# Mutating a minibinder against endoribonuclease YbeY

The target was endoribonuclease YbeY from Arthrobacter sp.

Target sequence: MSIEVNNESGVTVDEAQLVALARFVFERLYIHPQAELSILLVDEPAMEKLHLELMDEPGATDVLSVPMDELTPGTPDKPTPQGMLGDIAVCPQVAEVQARNAGHSTQDEMLLLTTHGILHLLGYDHADPEEKEEMFGLQRELLEGFTGKEAPSETMQ

Starting binder: MKKSQEKAIFLFLMRRRFRKVVRETDDEELIEEFEKLLEEAEESDDFVSVYKEFKKLYDKVMKR

Computed backbone of the complex, before any changes:
């Protein structure tokens, strides 16, 4: 099981859907189907600790990415080799608040945050306007392809 | 208090990185150094400072 979800958050979410989303993203970006990814669902105190110790930022955030092999998207002719993408930590408590403010379900927000975290592991960033447009454009395309409906509004900054 | 949950998450991250070290290096002294840090983190209330030391070593030797 190359894609694992470990739920330590105390919030019930559709974890199988998160795995399915990650596999869809791997397929669309030509990532090896056995590439390894861990999705950690964490509570606010744990996310606050991670956010502070990994980023020197206070407070719980919605998603953090911890890369391992620094893999990048492949092409049809040269898929990304098998390797370890890394870990993403997602806080469902923060996602719930963001989803409510944006007018969509918590599960929709979990899909959005998981996609965002995977793109960060693959080297996308949104530090400047051009990178932001590319990353969020791809994020929208992936979510719409996976769900078959219009992507939720972006909630991340 | 949820100290054990936080510790478990940091240990999980360390164990995944340790697995990569074991897969990709034949340097027994280096593997032992990482193993000692992991054991120290498992036994310590100060596991975050051990994680930072582990991560510093990992970034130095595993990233190119």
């Amino acid at each position: 099981m190359s894609i694992e979800v470990n739920n330590e958050s105390g919030v019930t979410v559709d974890e199988a859907q998160l795995v399915a989303l990650a596999r869809f993203v791997f397929e669309r970006l030509y990532i090896h189907p056995q590439a390894e990814l861990s999705i950690l669902l964490v509570d606010e105190p744990a996310m606050e600790k991670l956010h502070l110790e990994l980023m020197d930022e206070p407070g719980a955030t919605d998603v953090l990415s911890v890369p391992m092999d620094e893999l990048t998207p492949g092409t049809p002719d040269k898929p990304t080799p098998q390797g370890m993408l890394g870990d993403i930590a997602v806080c469902p408590q923060v996602a719930e608040v963001q989803a409510r403010n944006a007018g969509h379900s918590t599960q929709d927000e979990m899909l959005l945050l998981t996609t965002h975290g995977i793109l960060h592991l693959l080297g996308y960033d949104h530090a400047d306007p051009e990178e932001k447009e590319e990353m969020f454009g791809l994020q929208r395309e992936l979510l719409e392809g996976f769900t078959g409906k219009e992507a939720p509004s972006e909630t991340m900054q | 208090m949820k100290k054990s949950q936080e510790k478990a998450i940091f240990l999980f991250l360390m164990r995944r990185r340790f697995r990569k070290v074991v897969r990709e290096t034949d340097d027994e002294e280096l593997i032992e150094e990482f193993e000692k840090l992991l054991e120290e983190a498992e036994e310590s209330d100060d596991f975050v400072s051990v994680y930072k030391e582990f991560k510093k070593l990992y970034d130095k030797v595993m990233k190119r």

All structures and binding changes described here were predicted by a computational model, not measured.

## Step 1: F12->H + R19->K

In helix 1 of the starting binder, the first template, F12 lay against target S38 and L40, and R19 formed a salt bridge with target E36. The variant was predicted to bind better and became the template.

H12 kept the L40 contact and hydrogen-bonded to target S38 and D87, while K19 preserved the salt bridge. A polar ring probably suited this partly polar strand surface, although neither mutation was tested alone.

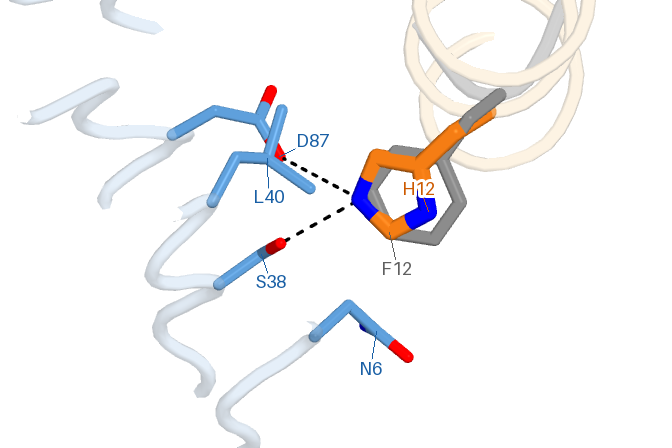
F12->H beside target N6, S38, L40 and D87, with the old side chain gray, the new one orange and target residues blue. These views use one predicted model apiece and draw its polar contacts as dashes; some don't hold up in repeat predictions, and the text doesn't count them.

## Step 2: H12->Y + R16->L

This step replaced the new histidine and binder R16, which touched target S38 and M68, hydrogen-bonded to the G86 backbone and paired with D87. The computed verdict was strongly detrimental, and the template stayed.

The model could not place the variant reliably. Leucine cannot supply arginine's charge or hydrogen bonds, a plausible cause, though the larger ring at position 12 may have contributed.

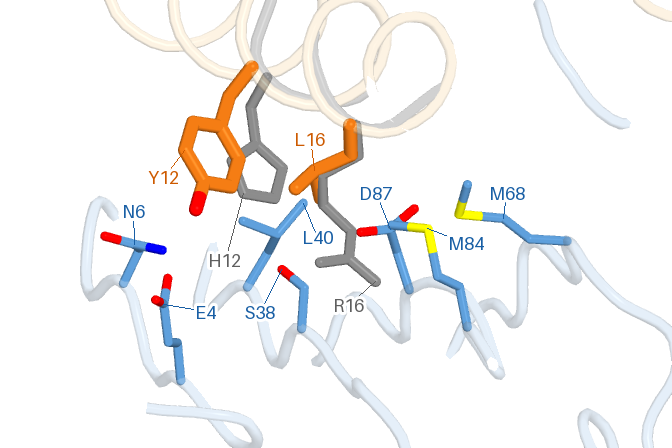
R16->L and H12->Y laid onto the template's pose, with target E4, N6, S38, L40, M68, M84 and D87.

## Step 3: E6->S + F10->N

Binder E6 and F10 faced a target helix, the former touching A46 and K49, the latter K49, L50 and E53. Per the model, the pair probably lowered affinity sharply, and it was dropped.

No dependable binding geometry emerged. Two small polar side chains presumably covered this helix poorly, especially its hydrophobic L50.

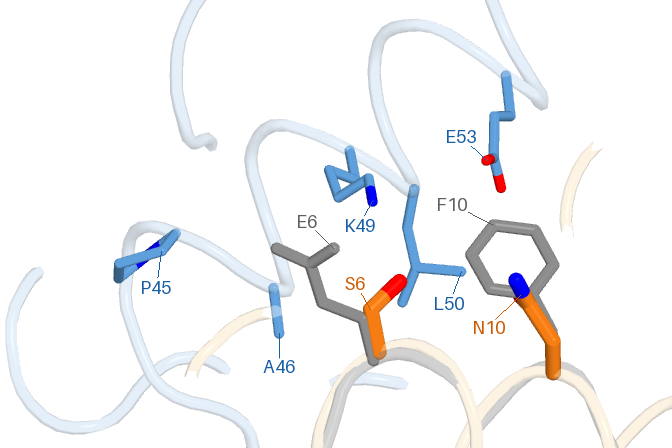
F10->N and E6->S with target P45, A46, K49, L50 and E53.

## Step 4: E6->M + Y58->V

Binder E6 rested on target A46 and K49, while Y58, in helix 3, only grazed target M68. The variant was expected to bind worse and was not kept.

M6 retained both neighbors, V58 had no lasting contact, and binder F10 lost touch with target K49. Removing a negative charge near that lysine may have hurt, as may valine's low helix propensity.

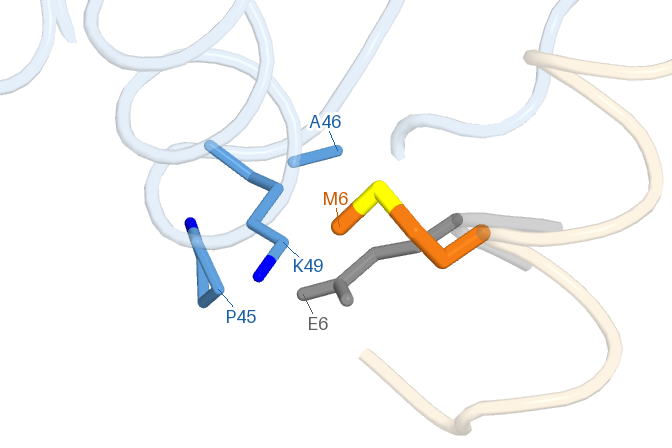
E6->M with target P45, A46 and K49.

## Step 5: K20->R + E24->R + K52->R

Binder K20 lay against target M68 and M84 and paired with D69, a loop aspartate that also had binder E24's like charge nearby. In helix 3, K52 paired with target E53. The model judged the mutations beneficial, and all three entered the template.

R24 now formed a salt bridge with D69. R20 and R52 kept their bridges, and R20 added a hydrogen bond to the M68 backbone. Turning repulsion into attraction was a likely contributor, though its share was not isolated.

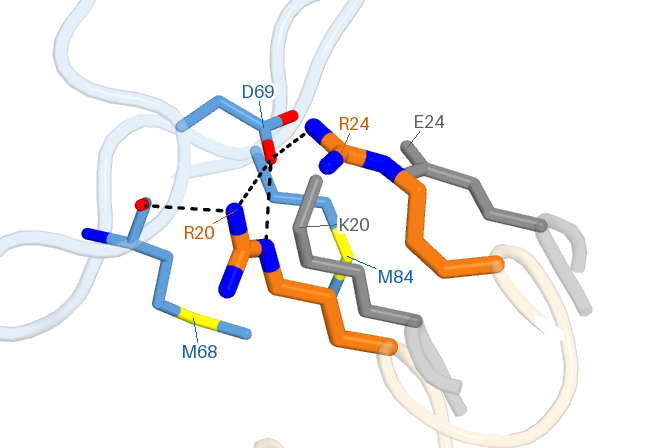
K20->R and E24->R with target M68, D69 and M84.

## Step 6: R17->M + L38->V

Binder R17 hydrogen-bonded to the backbone of target V66, touched V66 and M68, and paired with D87. L38, in helix 2, had no stable target contact. According to the model, the mutations probably lowered affinity, so the template stood.

M17 merely brushed V66 and M68, and V38 remained off the interface. Binder R16 gained a salt bridge to target E36, apparently too little to offset the lost arginine contacts or a disturbance of helix 2.

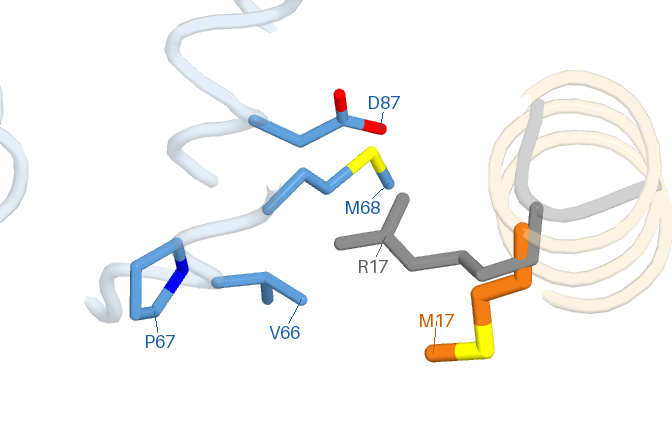
R17->M with target V66, P67, M68 and D87.

## Step 7: L13->K + R17->L

Binder L13 sat against target L40 and D87, one helical turn from R17 and its bonds to target V66 and D87. Predicted binding was far worse, and the variant was discarded.

Its position on the target was uncertain. Placing a charge against hydrophobic L40 may have been costly, particularly with the arginine also gone.

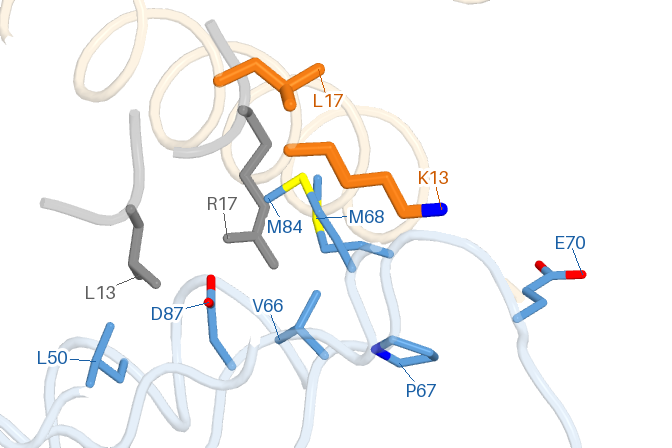
R17->L and L13->K with target L50, V66, P67, M68, E70, M84 and D87.

## Step 8: S4->E + E6->D + V48->I

Binder S4 had no persistent partner, E6 touched target A46 and K49, and V48, in helix 3, touched target E53. The computed verdict was beneficial, and this variant became the template.

The shorter D6 formed a salt bridge with K49, despite lying near the like charge of target D43. I48 reached K49 as well as E53, while binder E4 stayed clear of the target. Closer engagement of the lysine from two binder helices could explain the gain.

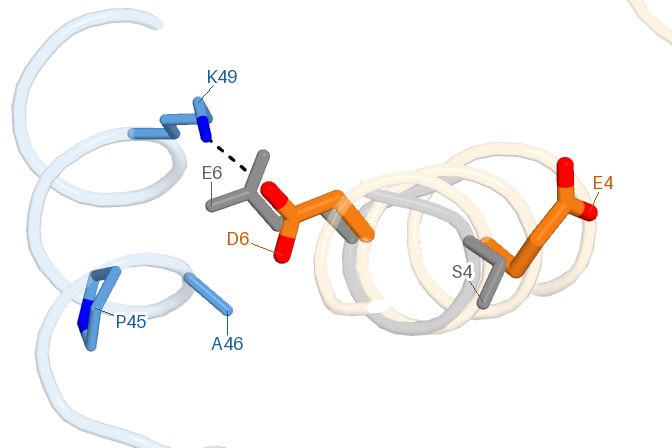
E6->D and S4->E with target P45, A46 and K49.

## Step 9: I9->L + R17->Y + K55->Y

Binder I9 nestled among target E8, V42 and L50; R17 engaged target V66, M68 and D87; and K55 skimmed target E53 and L54. The model indicated a probable large fall in affinity, leaving the template unchanged.

Without a trustworthy complex, the loss could not be traced to particular contacts or to any one mutation.

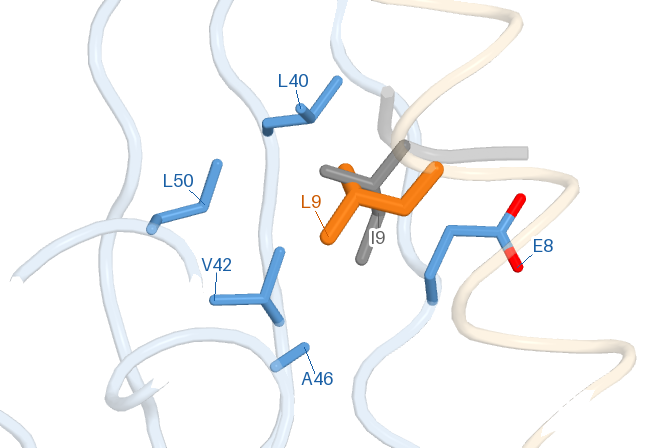
I9->L with target E8, L40, V42, A46 and L50.

## Step 10: D6->E + H12->Y + R17->M

In the template, D6 paired with target K49, H12 met target S38 and L40, and R17 bonded to target V66 and D87. The variant was predicted to bind much worse and was set aside.

Y12 hydrogen-bonded to target E4 and S38, but E6 lacked the K49 bridge and M17 only grazed target M68. Binder I48 also lost its target contacts, and R16 left M68. These scattered losses probably outweighed anything tyrosine added.

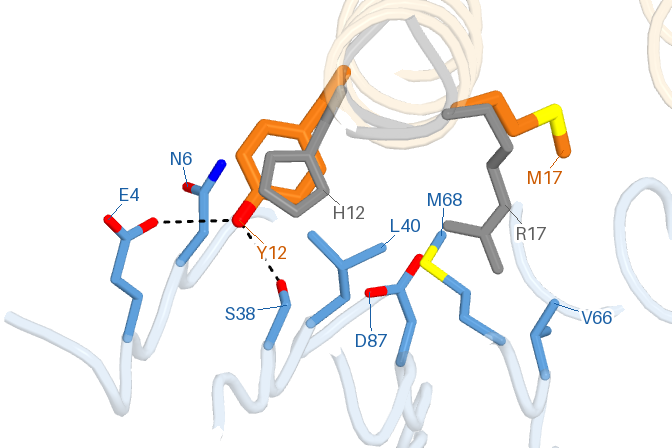
H12->Y and R17->M with target E4, N6, S38, L40, V66, M68 and D87.

## Step 11: I9->R + R17->L + R20->N

Binder I9 touched target E8, V42 and L50, while R17 and R20 both met target M68 and paired with D87 and D69, respectively. The model's verdict was severely detrimental, and nothing was carried forward.

No convincing docked arrangement was found. The mutations brought charge to a largely hydrophobic patch and removed it from an acidic one, either of which might have hurt.

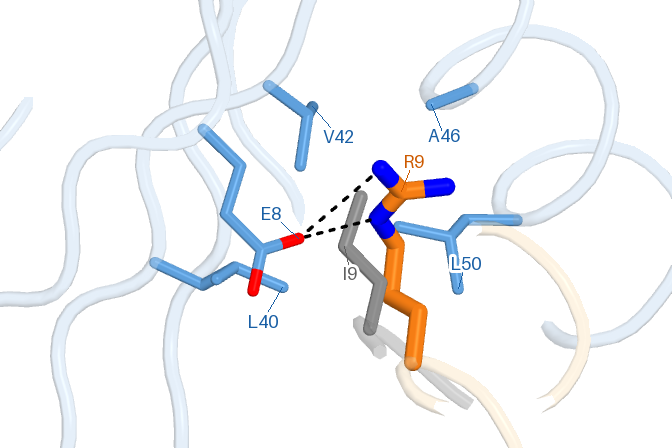
I9->R with target E8, L40, V42, A46 and L50.

## Step 12: I9->P + R17->A

This step again replaced I9, beside target E8, V42 and L50, and R17, beside target V66, M68 and D87. Per the model, affinity probably changed little, and the template was retained.

P9 touched only V42, and A17 hardly reached M68. Elsewhere, binder A8 met target E8, R16 paired with target E36, and Y51 settled against target E53. These gains may have compensated, but the contacts did not fully explain the tolerance, especially as proline usually strains a helix. R17 was evidently not indispensable in every setting.

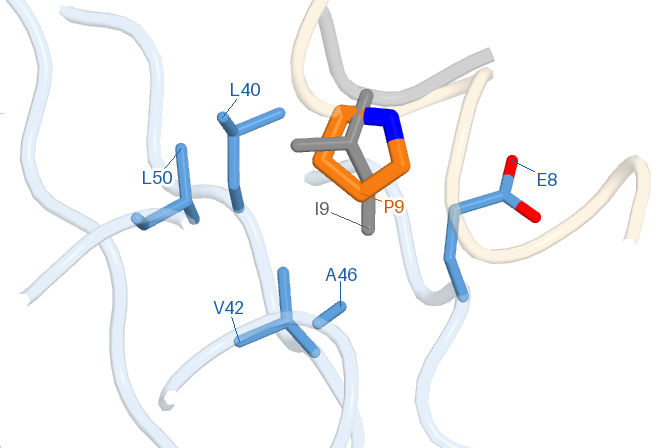
I9->P with target E8, L40, V42, A46 and L50.

## Step 13: I9->T + R17->H

The same binder residues were mutated, I9 at the target's V42 and L50 patch and R17 at its V66 backbone and D87. This variant was expected to bind far worse and was rejected.

T9 kept only L50, and H17 only target M68. Binder R16 again paired with target E36, and D6 hydrogen-bonded to the target A46 backbone. Lost contacts were at best a partial explanation, since step 12 had tolerated similar losses.

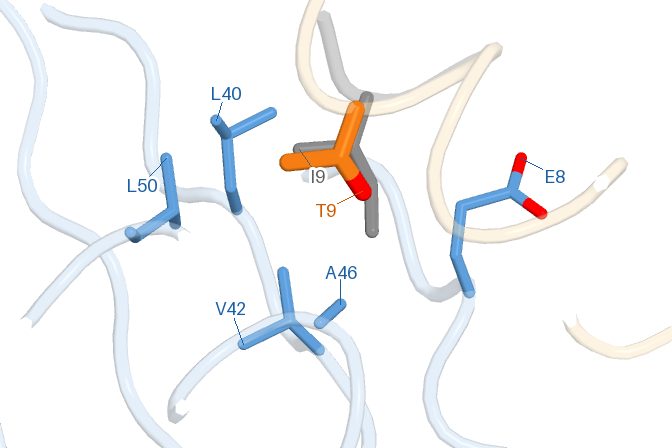
I9->T with target E8, L40, V42, A46 and L50.

## Step 14: K2->Q + Y51->F

Near the start of helix 1, binder K2 formed a salt bridge with target D43; in helix 3, Y51 lightly touched target E53 and L54. The calculation rated the pair beneficial, and both joined the template.

Q2 hydrogen-bonded to D43 and rested on target P45, while F51 made fuller contact with E53 and L54. Shedding the hydroxyl may have let the ring sit closer to the leucine, though glutamine could equally have supplied the gain.

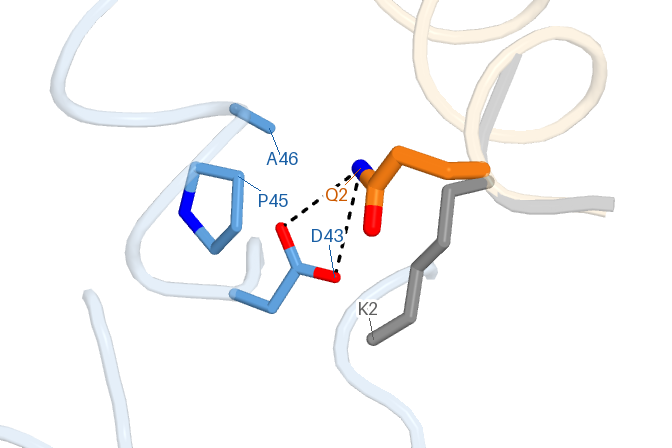
K2->Q with target D43, P45 and A46.

## Step 15: I31->V + E35->K + K36->D

These residues of binder helix 2 made no sustained contact with the target. By the model's estimate, the mutations probably left affinity about the same, and they were not adopted.

The replacements also stayed off the interface, which likely explained why even charge reversals mattered little. Binder R20 lost its hydrogen bond to the target M68 backbone without evident cost.

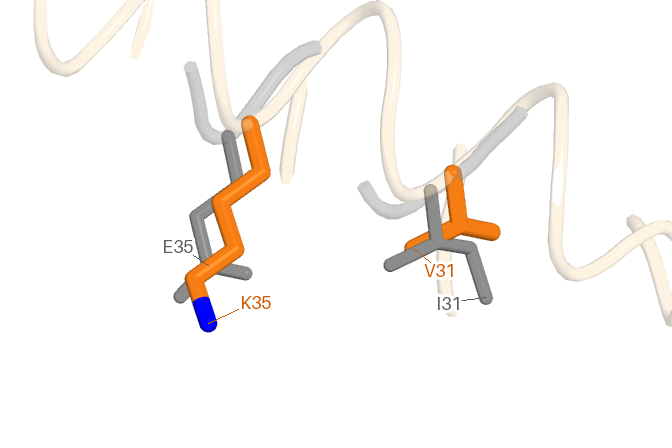
I31->V and E35->K, with no target residue near enough to be drawn.

## Step 16: F10->Y + L13->F + R16->Y

Binder F10 covered target K49, L50 and E53; L13 touched target L40 and D87; and R16 bonded to target G86 and D87. The variant was predicted to bind much more weakly, so the template remained.

All three rings touched the target, with F13 extending to L50 and L54. However, Y16 made neither of arginine's polar bonds, Y10 missed K49, binder R17 lost its hydrogen bond to target V66, and Q2 disengaged. Added bulk apparently could not replace matched polar interactions.

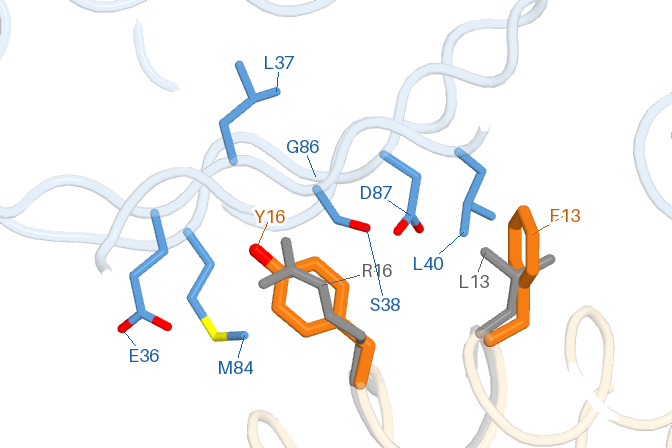
R16->Y and L13->F with target E36, L37, S38, L40, M84, G86 and D87.

## The final design and the target's preferences

The best design was the template from step 14, which also carried the mutations of steps 1, 5 and 8. It was predicted to bind far better than the starting binder, with a confidently modelled interface.

Final binder: MQKEQDKAIFLHLMRRRFKRVVRRTDDEELIEEFEKLLEEAEESDDFISVFREFKKLYDKVMKR

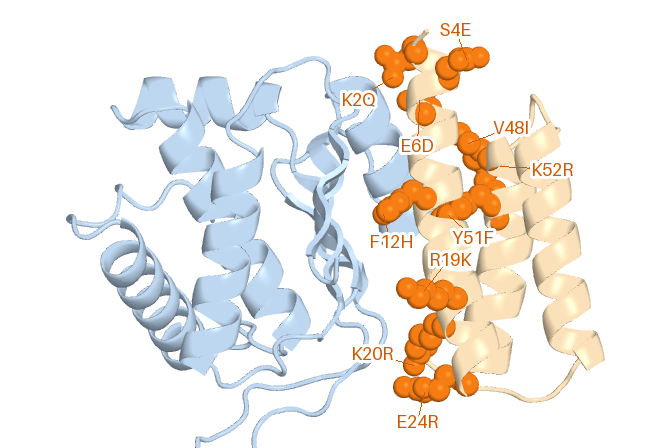
The final complex, with the target pale blue, the binder pale orange and side chains that differ from the start as orange spheres.

The predictions favored a binder whose first helix carried most of the interface. At its beginning, polar Q2 and Q5 hydrogen-bonded to target D43 and the E8 backbone, and a short acid, D6, paired with target K49. Hydrophobic I9, F10 and L13 then covered target L40, V42 and L50, while the compact polar ring of H12 met target S38.

Farther along, the model preferred positive charge: R16 and R17 for target D87, K19 and R23 for target E36, and R20 and R24 for target D69. Several of these arginines also reached the target backbone. Helix 3 supported the interface with hydrophobic I48 and F51 and basic R52 around target E53 and L54, whereas helix 2 offered no predicted gain.

The predictions argued against an acid at binder position 24, charge at 9 or 13, a small polar residue at 10, tyrosine at 12 and the loss of R16. They also favored keeping R17, whose replacement was tolerated only in I9->P + R17->A. Because every step combined mutations, these preferences applied most securely to the combinations tested.